# A nanobody against a bacterial DUF4279 domain-containing protein

The binder covered a surface of β-strands and adjoining loops on a bacterial DUF4279 domain-containing protein. Aromatic side chains lay there among small glycine, alanine and serine residues, along with acidic and basic groups.

Target sequence: MSKWSRRRPPHGQRSNRSAQRPATRRLVAVLRVALQRWPHIMSAQSCGSAASLRFCGDDLDPDELTRLLGCQTTKSERKGEEIVDKGTGNKRTARSGGWRLSAERREPGDFDAQISEIFDRLTDDLNIWQDLTSRFRADVFCGLFMEEGNEGISLSNETLQKLAERGLTIAFDIYDGSDA

Starting nanobody: QVQLQESGGGLVQAGGSLRLSCAASGRTFSTLIMGWYRQAPGKEREFVATIFWLGSTRYADSVKGRFTISRDNAKNTVYLQMNSLKPEDTAVYYCAANAWEDDYDSGFPRGFNYWGQGTQVTVSS

Computed backbone of the complex, before any changes:
């Protein structure tokens, strides 16, 4: 279950960034056009990003997903499994089956690179993707850690096409610079 | 599931320096975003500094140039080096961690979701 509470500014001040430069957008609005011309070096980029492909479903068999997708999972679970946190020894029971493949963290952030990294490890067979995404909930889940409270992002046409033809949504967990 | 323990607070004269430490346990430290916040009596907790997985840092305007956050992944520890201290830096300083999770079962804790108990820093005139 995804919660959107991360965008709620504490005490109202996050959305009121007084240092917000009108021209800025910190270069981001202007730089959306400029990013088409100057790849990532000139952008007002986020501090960091994370991205994971996720499948979830009560009937999910992680070994099946590993075999069909062609890549070892970063983390998986079966519904009802006792999960032991390796660092603390704390236990929980998995509420559903899950299979996840995470890209390396990036600083500065770069979702196109992270999503490409994920898909380069996986099958290109769209029949397999259509089968899996019809049976399970699936998305690419992205953490965006902004440098300031008013920044933008973009995804390339190629990334959007790959997500769409695989039946995947994209979801964002967004942190402004004062909260992360 | 992340436990944080601050140390290094104390009394210091204005213009002096102090280094805070925060030991983290309970989760792989290299996957945590770490931060420092502070709270003076009668005021809301305020952001001081953040350090990301690969070392990128952010600072509140009030401390830029004076404070430095750093991390030592081998020791599971984050530090706050505080130089040129002012009386208005007097506060309880809290270590914080964001264990960003991609699990469907974990939900989305907002921002820094793990906190230490705090360590007092007092800067005298």
């Amino acid at each position: 279950m995804s919660k959107w509470s991360r965008r709620r500014p504490p005490h109202g001040q996050r959305s009121n960034r007084s240092a917000q430069r009108p021209a800025t957008r910190r270069l981001v609005a202007v730089l959306r056009v400029a990013l088409q011309r100057w790849p990532h070096i000139m952008s007002a980029q986020s501090c960091g990003s994370a991205a994971s492909l996720r499948f979830c479903g009560d009937d999910l068999d992680p070994d099946e997903l590993t075999r069909l997708l062609g890549c070892q999972t970063t983390k998986s679970e079966r519904k009802g499994e006792e999960i032991v946190d390796k660092g603390t020894g704390n236990k929980r029971t998995a509420r559903s089956g899950g299979w996840r493949l995470s890209a390396e963290r990036r600083e500065p952030g770069d979702f196109d690179a992270q999503i490409s990294e994920i898909f380069d490890r996986l099958t290109d067979d769209l029949n397999i993707w259509q089968d899996l995404t019809s049976r399970f909930r699936a998305d690419v889940f992205c953490g965006l850690f902004m440098e300031e409270g008013n920044e933008g992002i973009s995804l390339s046409n190629e990334t959007l096409q790959k997500l769409a033809e695989r039946g995947l949504t994209i979801a964002f967990d967004i942190y402004d610079g004062s909260d992360a | 599931q992340v436990q944080l323990q601050e140390s290094g607070g104390g009394l210091v004269q204005a213009g002096g320096s102090l280094r805070l430490s925060c030991a983290a346990s309970g989760r792989t430290f290299s996957t945590l975003i770490m931060g420092w916040y502070r709270q003076a009596p009668g005021k809301e907790r305020e952001f001081v500094a953040t350090i990301f997985w690969l070392g990128s840092t952010r600072y509140a305007d009030s401390v830029k140039g004076r404070f430095t956050i750093s991390r030592d992944n081998a020791k599971n520890t984050v530090y706050l080096q505080m130089n040129s201290l002012k009386p208005e830096d007097t506060a309880v300083y809290y270590c914080a961690a964001n264990a960003w999770e991609d699990d469907y079962d974990s939900g989305f804790p907002r921002g820094f979701n793990y906190w230490g108990q705090g360590t007092q820093v007092t800067v005298s005139s």

Every structure and binding outcome here came from prediction, and nothing was measured. Numbering is sequential along each chain and follows no antibody scheme.

Of the nanobody's three binding loops, CDR2 initially lay against target E107 and E147, CDR3 reached across target F141, D173 and Y175 to a basic patch, and CDR1 touched target D85 and F145. Each step mutated the incumbent, the best design up to that point.

## 1. G55N+R110Y

This pair, in CDR2 and CDR3, was predicted to destabilize the complex. Binder position 55 only grazed target E107 before and after. Binder R110 had no lasting contact, and its tyrosine replacement merely brushed target F141, D173 and Y175. The pose shifted, breaking hydrogen bonds from binder Y37 and T50 to the backbone of target S178 and A180, apparently with little in return.

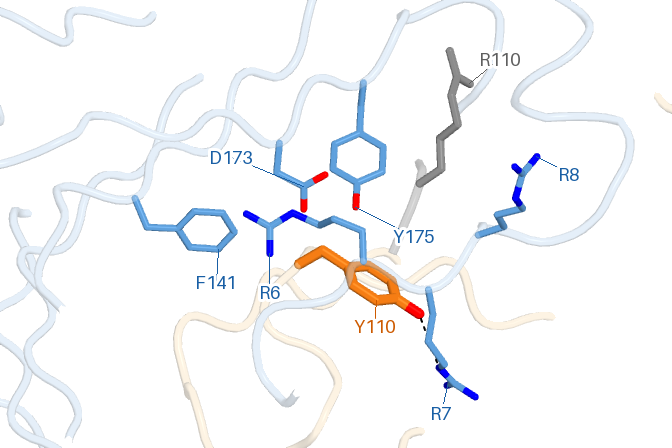
R110Y near target F141, D173 and Y175, with the old binder laid onto the new pose, the old side chain gray, the new one orange and target residues blue. Dashes in these pictures mark polar contacts in a single prediction; the text goes by what most predictions agree on, which may be fewer bonds.

## 2. W53P+N98F

By the model, these mutations left the nanobody less likely to bind. In CDR2, W53 had rested against target G48, S49, R105, E107 and F145, with a backbone hydrogen bond to E107. Proline, which lacks both the broad ring and a backbone NH, kept only faint contact. In CDR3, F98 gained packing against target Y175 as the pose shifted. Losing the tryptophan seemed the likelier cause, though it was not isolated.

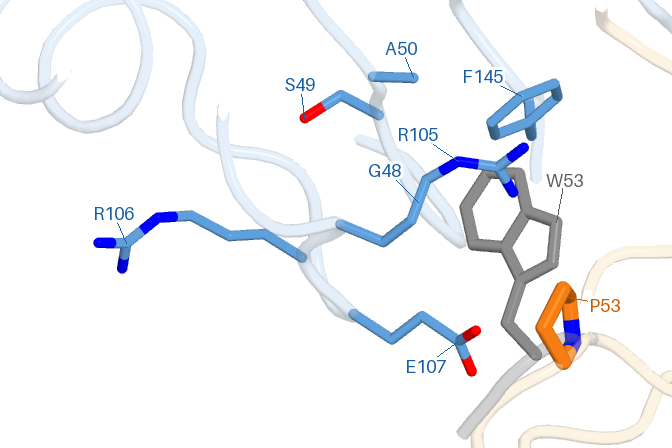
W53P beside target G48, S49, R105, E107 and F145.

## 3. R58N+D102S+P109D+G111D

The predicted effect of this set was destabilizing. In CDR2, R58N gave up salt bridges to target E147 and E148, while D102S in CDR3 lost hydrogen bonds to target S52, R54 and S102. The new CDR3 aspartates found no stable partner, and in the shifted pose binder D103 parted from target K75 and R100. The losses were too widespread to assign to one mutation.

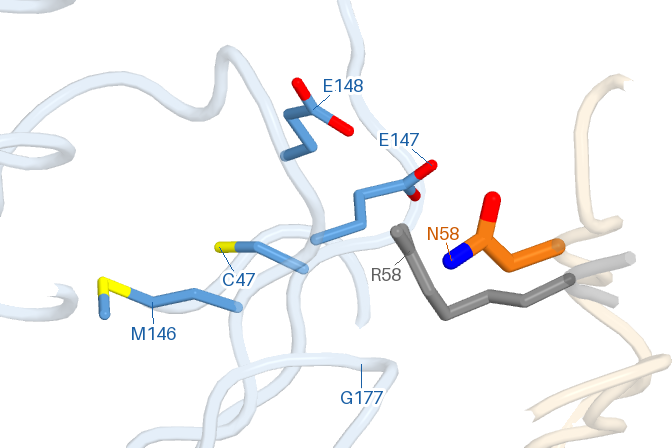
R58N with target C47, E147, E148 and G177.

## 4. D102E+Y104D

Binding became less likely in the model with these CDR3 mutations. Glutamate preserved the charge of binder D102 but none of its hydrogen bonds or packing, suggesting that charge alone was insufficient. Y104D removed a ring that had lain against target R54 and C56, and the aspartate held no contact. Binder W100 also lost its hydrogen bond to target D173.

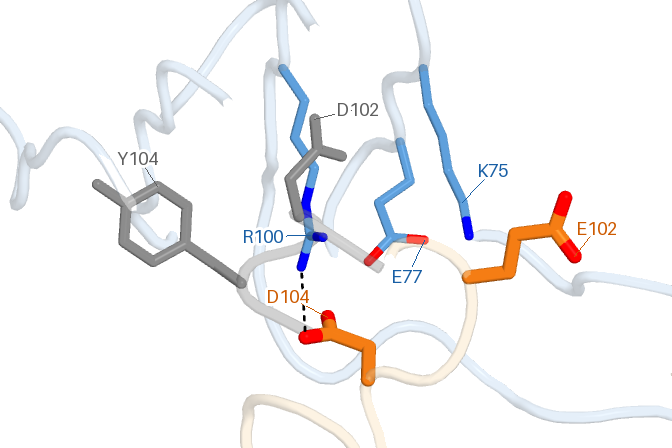
D102E+Y104D near target K75, E77 and R100, with the old binder laid onto the new pose.

## 5. I33L+G107V

Predicted stability was essentially unchanged, so the starting design remained the incumbent. In CDR1, leucine met target F145 as isoleucine had, consistent with their similar size and hydrophobicity. CDR3 position 107 stayed unengaged as either glycine or valine.

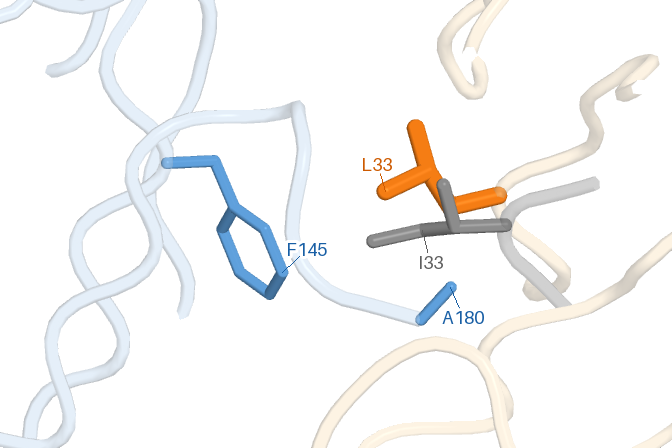
I33L next to target F145 and A180.

## 6. N98F+P109W

Together these CDR3 mutations were predicted to stabilize the complex, and the variant became the incumbent. Binder N98 had only skimmed target F145 and Y175, whereas phenylalanine packed against them, a plausible gain from covering aromatic surface with a nonpolar ring. Binder W109 made no persistent contact in the shifted pose. The contacts thus pointed to F98, but the step did not separate the two mutations.

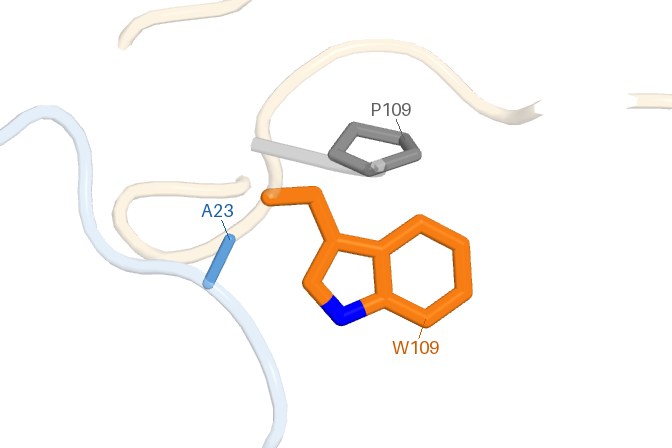
P109W and target A23, with the old binder laid onto the new pose.

## 7. R58N+G111I

This variant was far less likely to bind, by the model. In CDR2, N58 lay against target E147, replacing the arginine's contacts with target C47 and G177. In CDR3, I111 reached target F145 and Y175. The pose shifted, however, and hydrogen bonds from binder W100 to target D173 and from binder D102 to target S52 disappeared. Those losses may have outweighed the new packing.

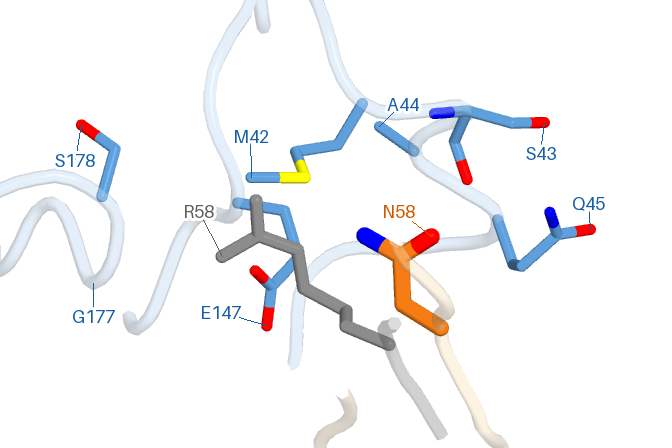
R58N among target Q45, E147, G177 and S178.

## 8. L54R+W109E

A large destabilization was predicted for this pair. In the incumbent, L54 of CDR2 had packed against target E107 and bonded to it through the backbone, while W109 of CDR3 had no regular partner. Both mutations exchanged a hydrophobic side chain for a charged one. The variant could not be placed reliably, so contacts could not show which mattered.

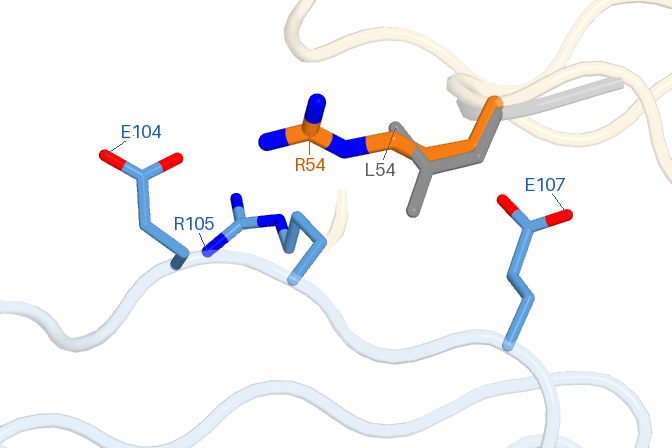
L54R near target E104, R105 and E107, with the variant laid onto the earlier design's pose.

## 9. W53L+G107D

The model made this variant much less likely to bind, and it yielded no dependable pose. Leucine may have been too small to replace binder W53 across target G48, S49, R105, E107 and F145, a reading consistent with step 2. The charge added at binder position 107, previously out of steady contact, could also have contributed.

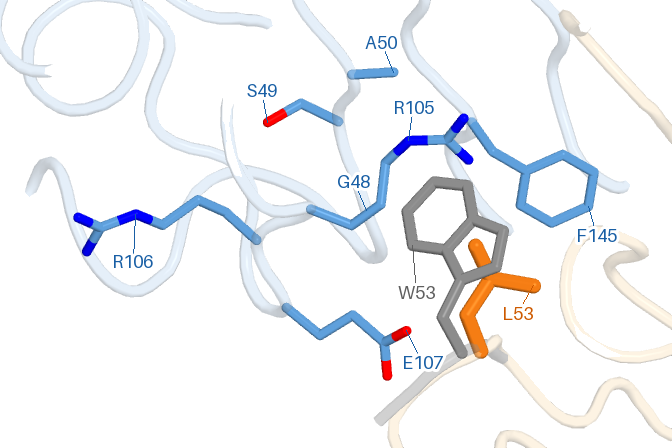
W53L with target G48, S49, R105, E107 and F145.

## 10. F29I+R58N+S106T+F112K

These mutations were predicted to stabilize the complex, and all were carried forward. The nanobody adopted a different pose, in which N58 packed against and hydrogen-bonded to target S46, where the arginine had contacted target C47 and G177. A short amide suits a small polar partner such as serine. Binder positions 29 in CDR1 and 106 and 112 in CDR3 had no lasting contacts before or after, though they may have influenced loop shape. Since R58N also appeared in the unfavorable steps 3 and 7, its effect probably depended on the accompanying mutations.

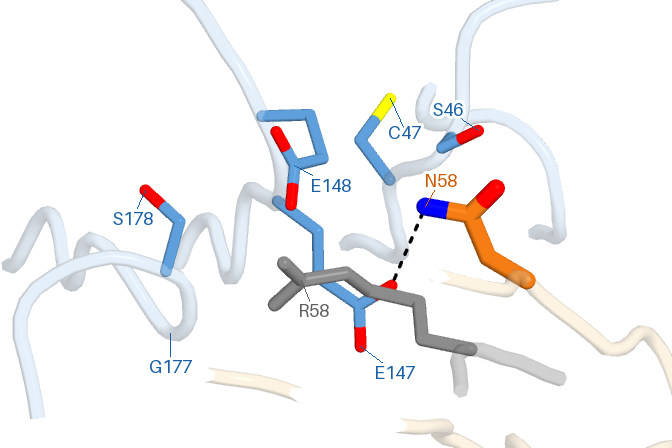
R58N beside target S46, C47, E147 and G177.

## 11. W100K

On its own, this CDR3 mutation was predicted to destabilize the complex severely. Binder W100 had covered target A50, F141, G143, L144 and F145 while hydrogen-bonding to target D173. No reliable pose emerged with lysine. Although it could in principle pair with an aspartate, its flexible, charged side chain was probably a poor substitute for a flat ring on this nonpolar patch.

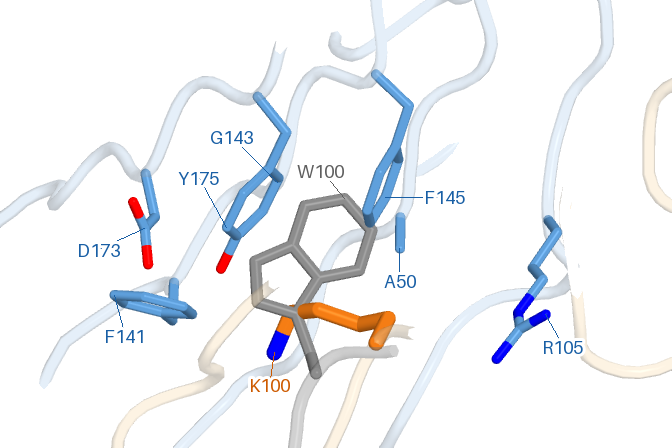
W100K with target A50, F141, G143, F145 and D173.

## 12. F52S+L54G+Y104N+G107N

Modelled binding became far less likely. In CDR2, F52S traded packing across target C47, G48, E107, F145 and E147 for a hydrogen bond to E107, and L54G kept only its backbone bond to that residue. In CDR3, Y104N lost contact with target R92, while N107 met target C56. The pose shifted, and binder W53 lost its backbone bond to target E107. Stripping away hydrophobic bulk was a likely cause, with no single mutation identifiable.

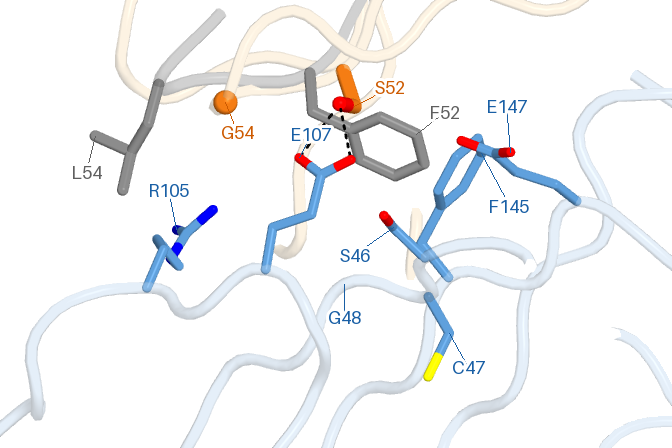
F52S+L54G near target C47, G48, E107, F145 and E147.

## 13. W100Y

This aromatic exchange in CDR3 strongly destabilized the predicted complex. Tyrosine still lay on target A50, F141 and G143, but lost the tryptophan's contacts with target L144 and F145 and its hydrogen bond to target D173. Binder N58 also lost its bond to target S46. Together with step 11, this suggested that the site needed the full breadth of the indole ring and its well-placed NH.

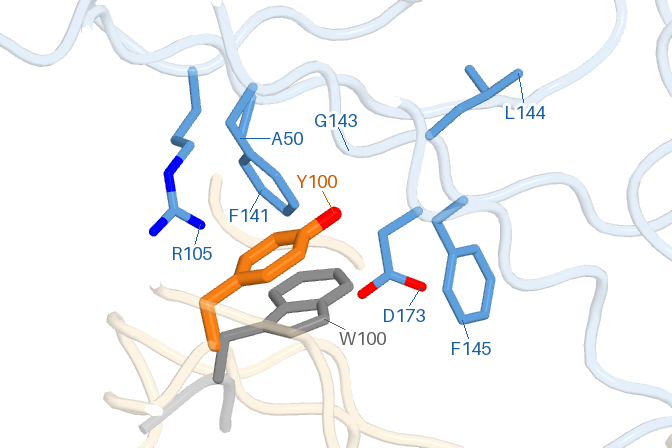
W100Y among target A50, F141, G143, L144, F145 and D173.

## 14. G111I

The nanobody was more likely to bind with this CDR3 mutation, by the model, and the variant became the incumbent. Isoleucine retained the glycine's backbone hydrogen bond to target D173 and added packing against target F145 and Y175, plausibly filling space beside their rings. Binder F47 and F98 also gained contacts with target S178 and A180, respectively. The same mutation had been part of the large setback in step 7. Here the backbone was already bonded to target D173, which may have positioned it to accept a side chain.

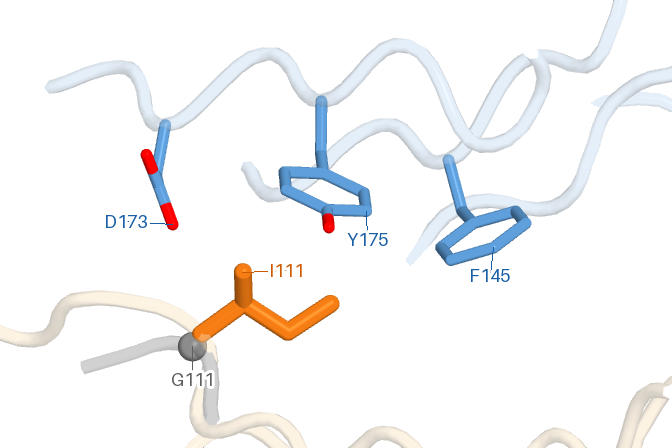
G111I beside target F145, D173 and Y175.

## 15. S56R

Arginine at this CDR2 position was predicted to destabilize the complex. It kept the backbone bond and packing with target E107 and reached the backbone of target Q45, but gave up the serine's side-chain bond to E107. Elsewhere, binder N58 lost its bond to the backbone of target S46, and binder D102 its salt bridge to target K75. Accommodating a long, charged side chain may have disturbed these other contacts.

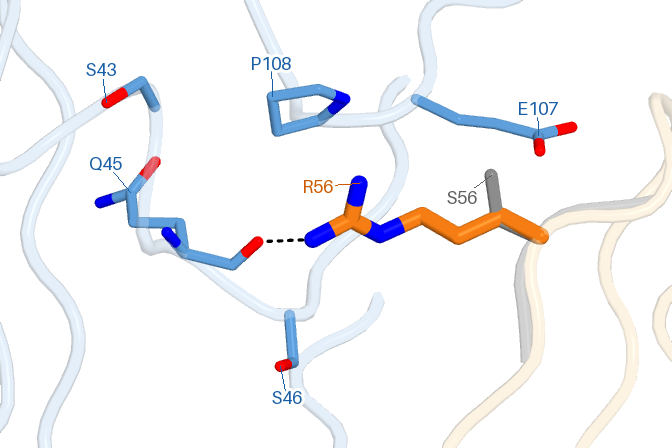
S56R near target Q45, S46 and E107.

## 16. W109G

Removing this CDR3 side chain made binding much less likely in the model. Although unengaged when introduced, W109 by now lay against target S52, R54, R100 and F141, where its ring could suit both the arginines and the phenylalanine. Glycine left only glancing contacts. The tryptophan had evidently become important in the newer pose, though glycine's flexibility may have added to the cost.

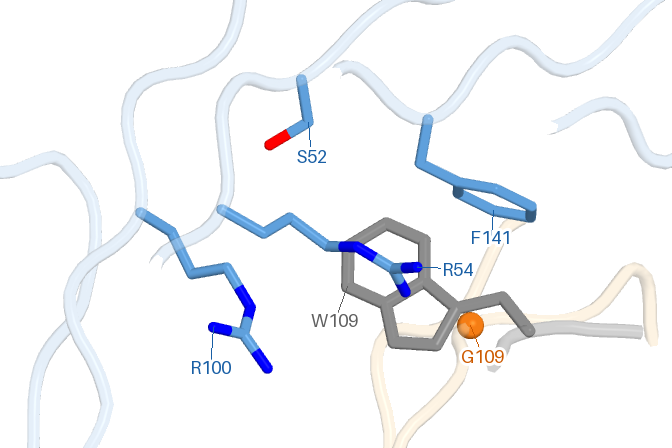
W109G with target S52, R54, R100 and F141.

## 17. S56G

This CDR2 variant was about as likely to bind as the incumbent, by the model, and was not adopted. Glycine kept the backbone hydrogen bond to target E107 while losing the serine's side-chain bond and packing. The hydroxyl therefore seemed dispensable, and the setback in step 15 more probably reflected arginine's bulk or charge.

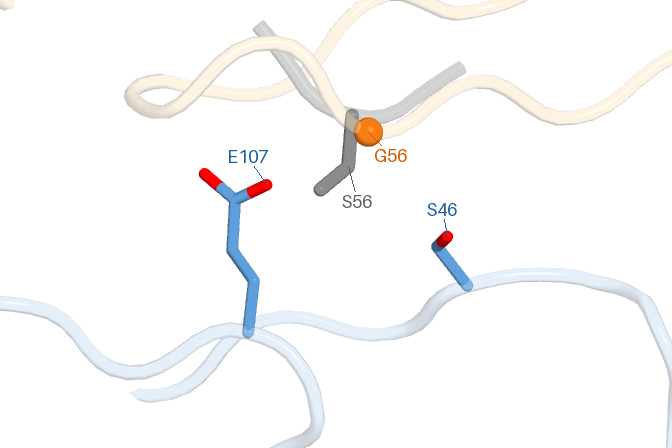
S56G next to target S46 and E107.

## The best design and what the target favored

The best design came from step 14 and carried F29I+R58N+N98F+S106T+P109W+G111I+F112K. It was predicted to be far more likely to bind than the starting nanobody, with a confidently modelled interface.

Final sequence: QVQLQESGGGLVQAGGSLRLSCAASGRTISTLIMGWYRQAPGKEREFVATIFWLGSTNYADSVKGRFTISRDNAKNTVYLQMNSLKPEDTAVYYCAAFAWEDDYDTGFWRIKNYWGQGTQVTVSS

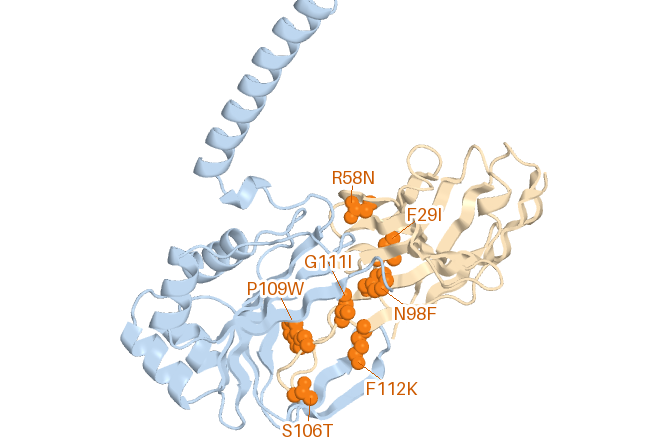
The whole final complex, with the target pale blue, the binder pale orange and side chains that differ from the start as orange spheres.

The predictions favored large hydrophobic CDR3 side chains over target F141, F145 and Y175. Single mutations gave the clearest support: tryptophan at binder position 100, hydrogen-bonded to target D173; tryptophan at 109, against target R54, R100 and F141; and isoleucine at 111, against target F145 and Y175. Binder F98 shared that last patch, although it was never tested alone.

In CDR2, the favored arrangement placed aromatic F52 and W53 over target G48 and its neighbors, with the backbone of binder positions 53, 54 and 56 bonded to target E107. Evidence for those rings and for binder L54 came only from combined mutations. Binder position 56 suited a small residue, either serine or glycine, and N58 fitted against target S46 in the final pose.

The predictions argued against replacing binder W100, shrinking the interface aromatics or putting arginine at position 56. New polar contacts did not make up for lost aromatic packing. Because R58N and G111I each appeared in both favored and disfavored variants, a mutation was best judged in the pose and sequence that would carry it.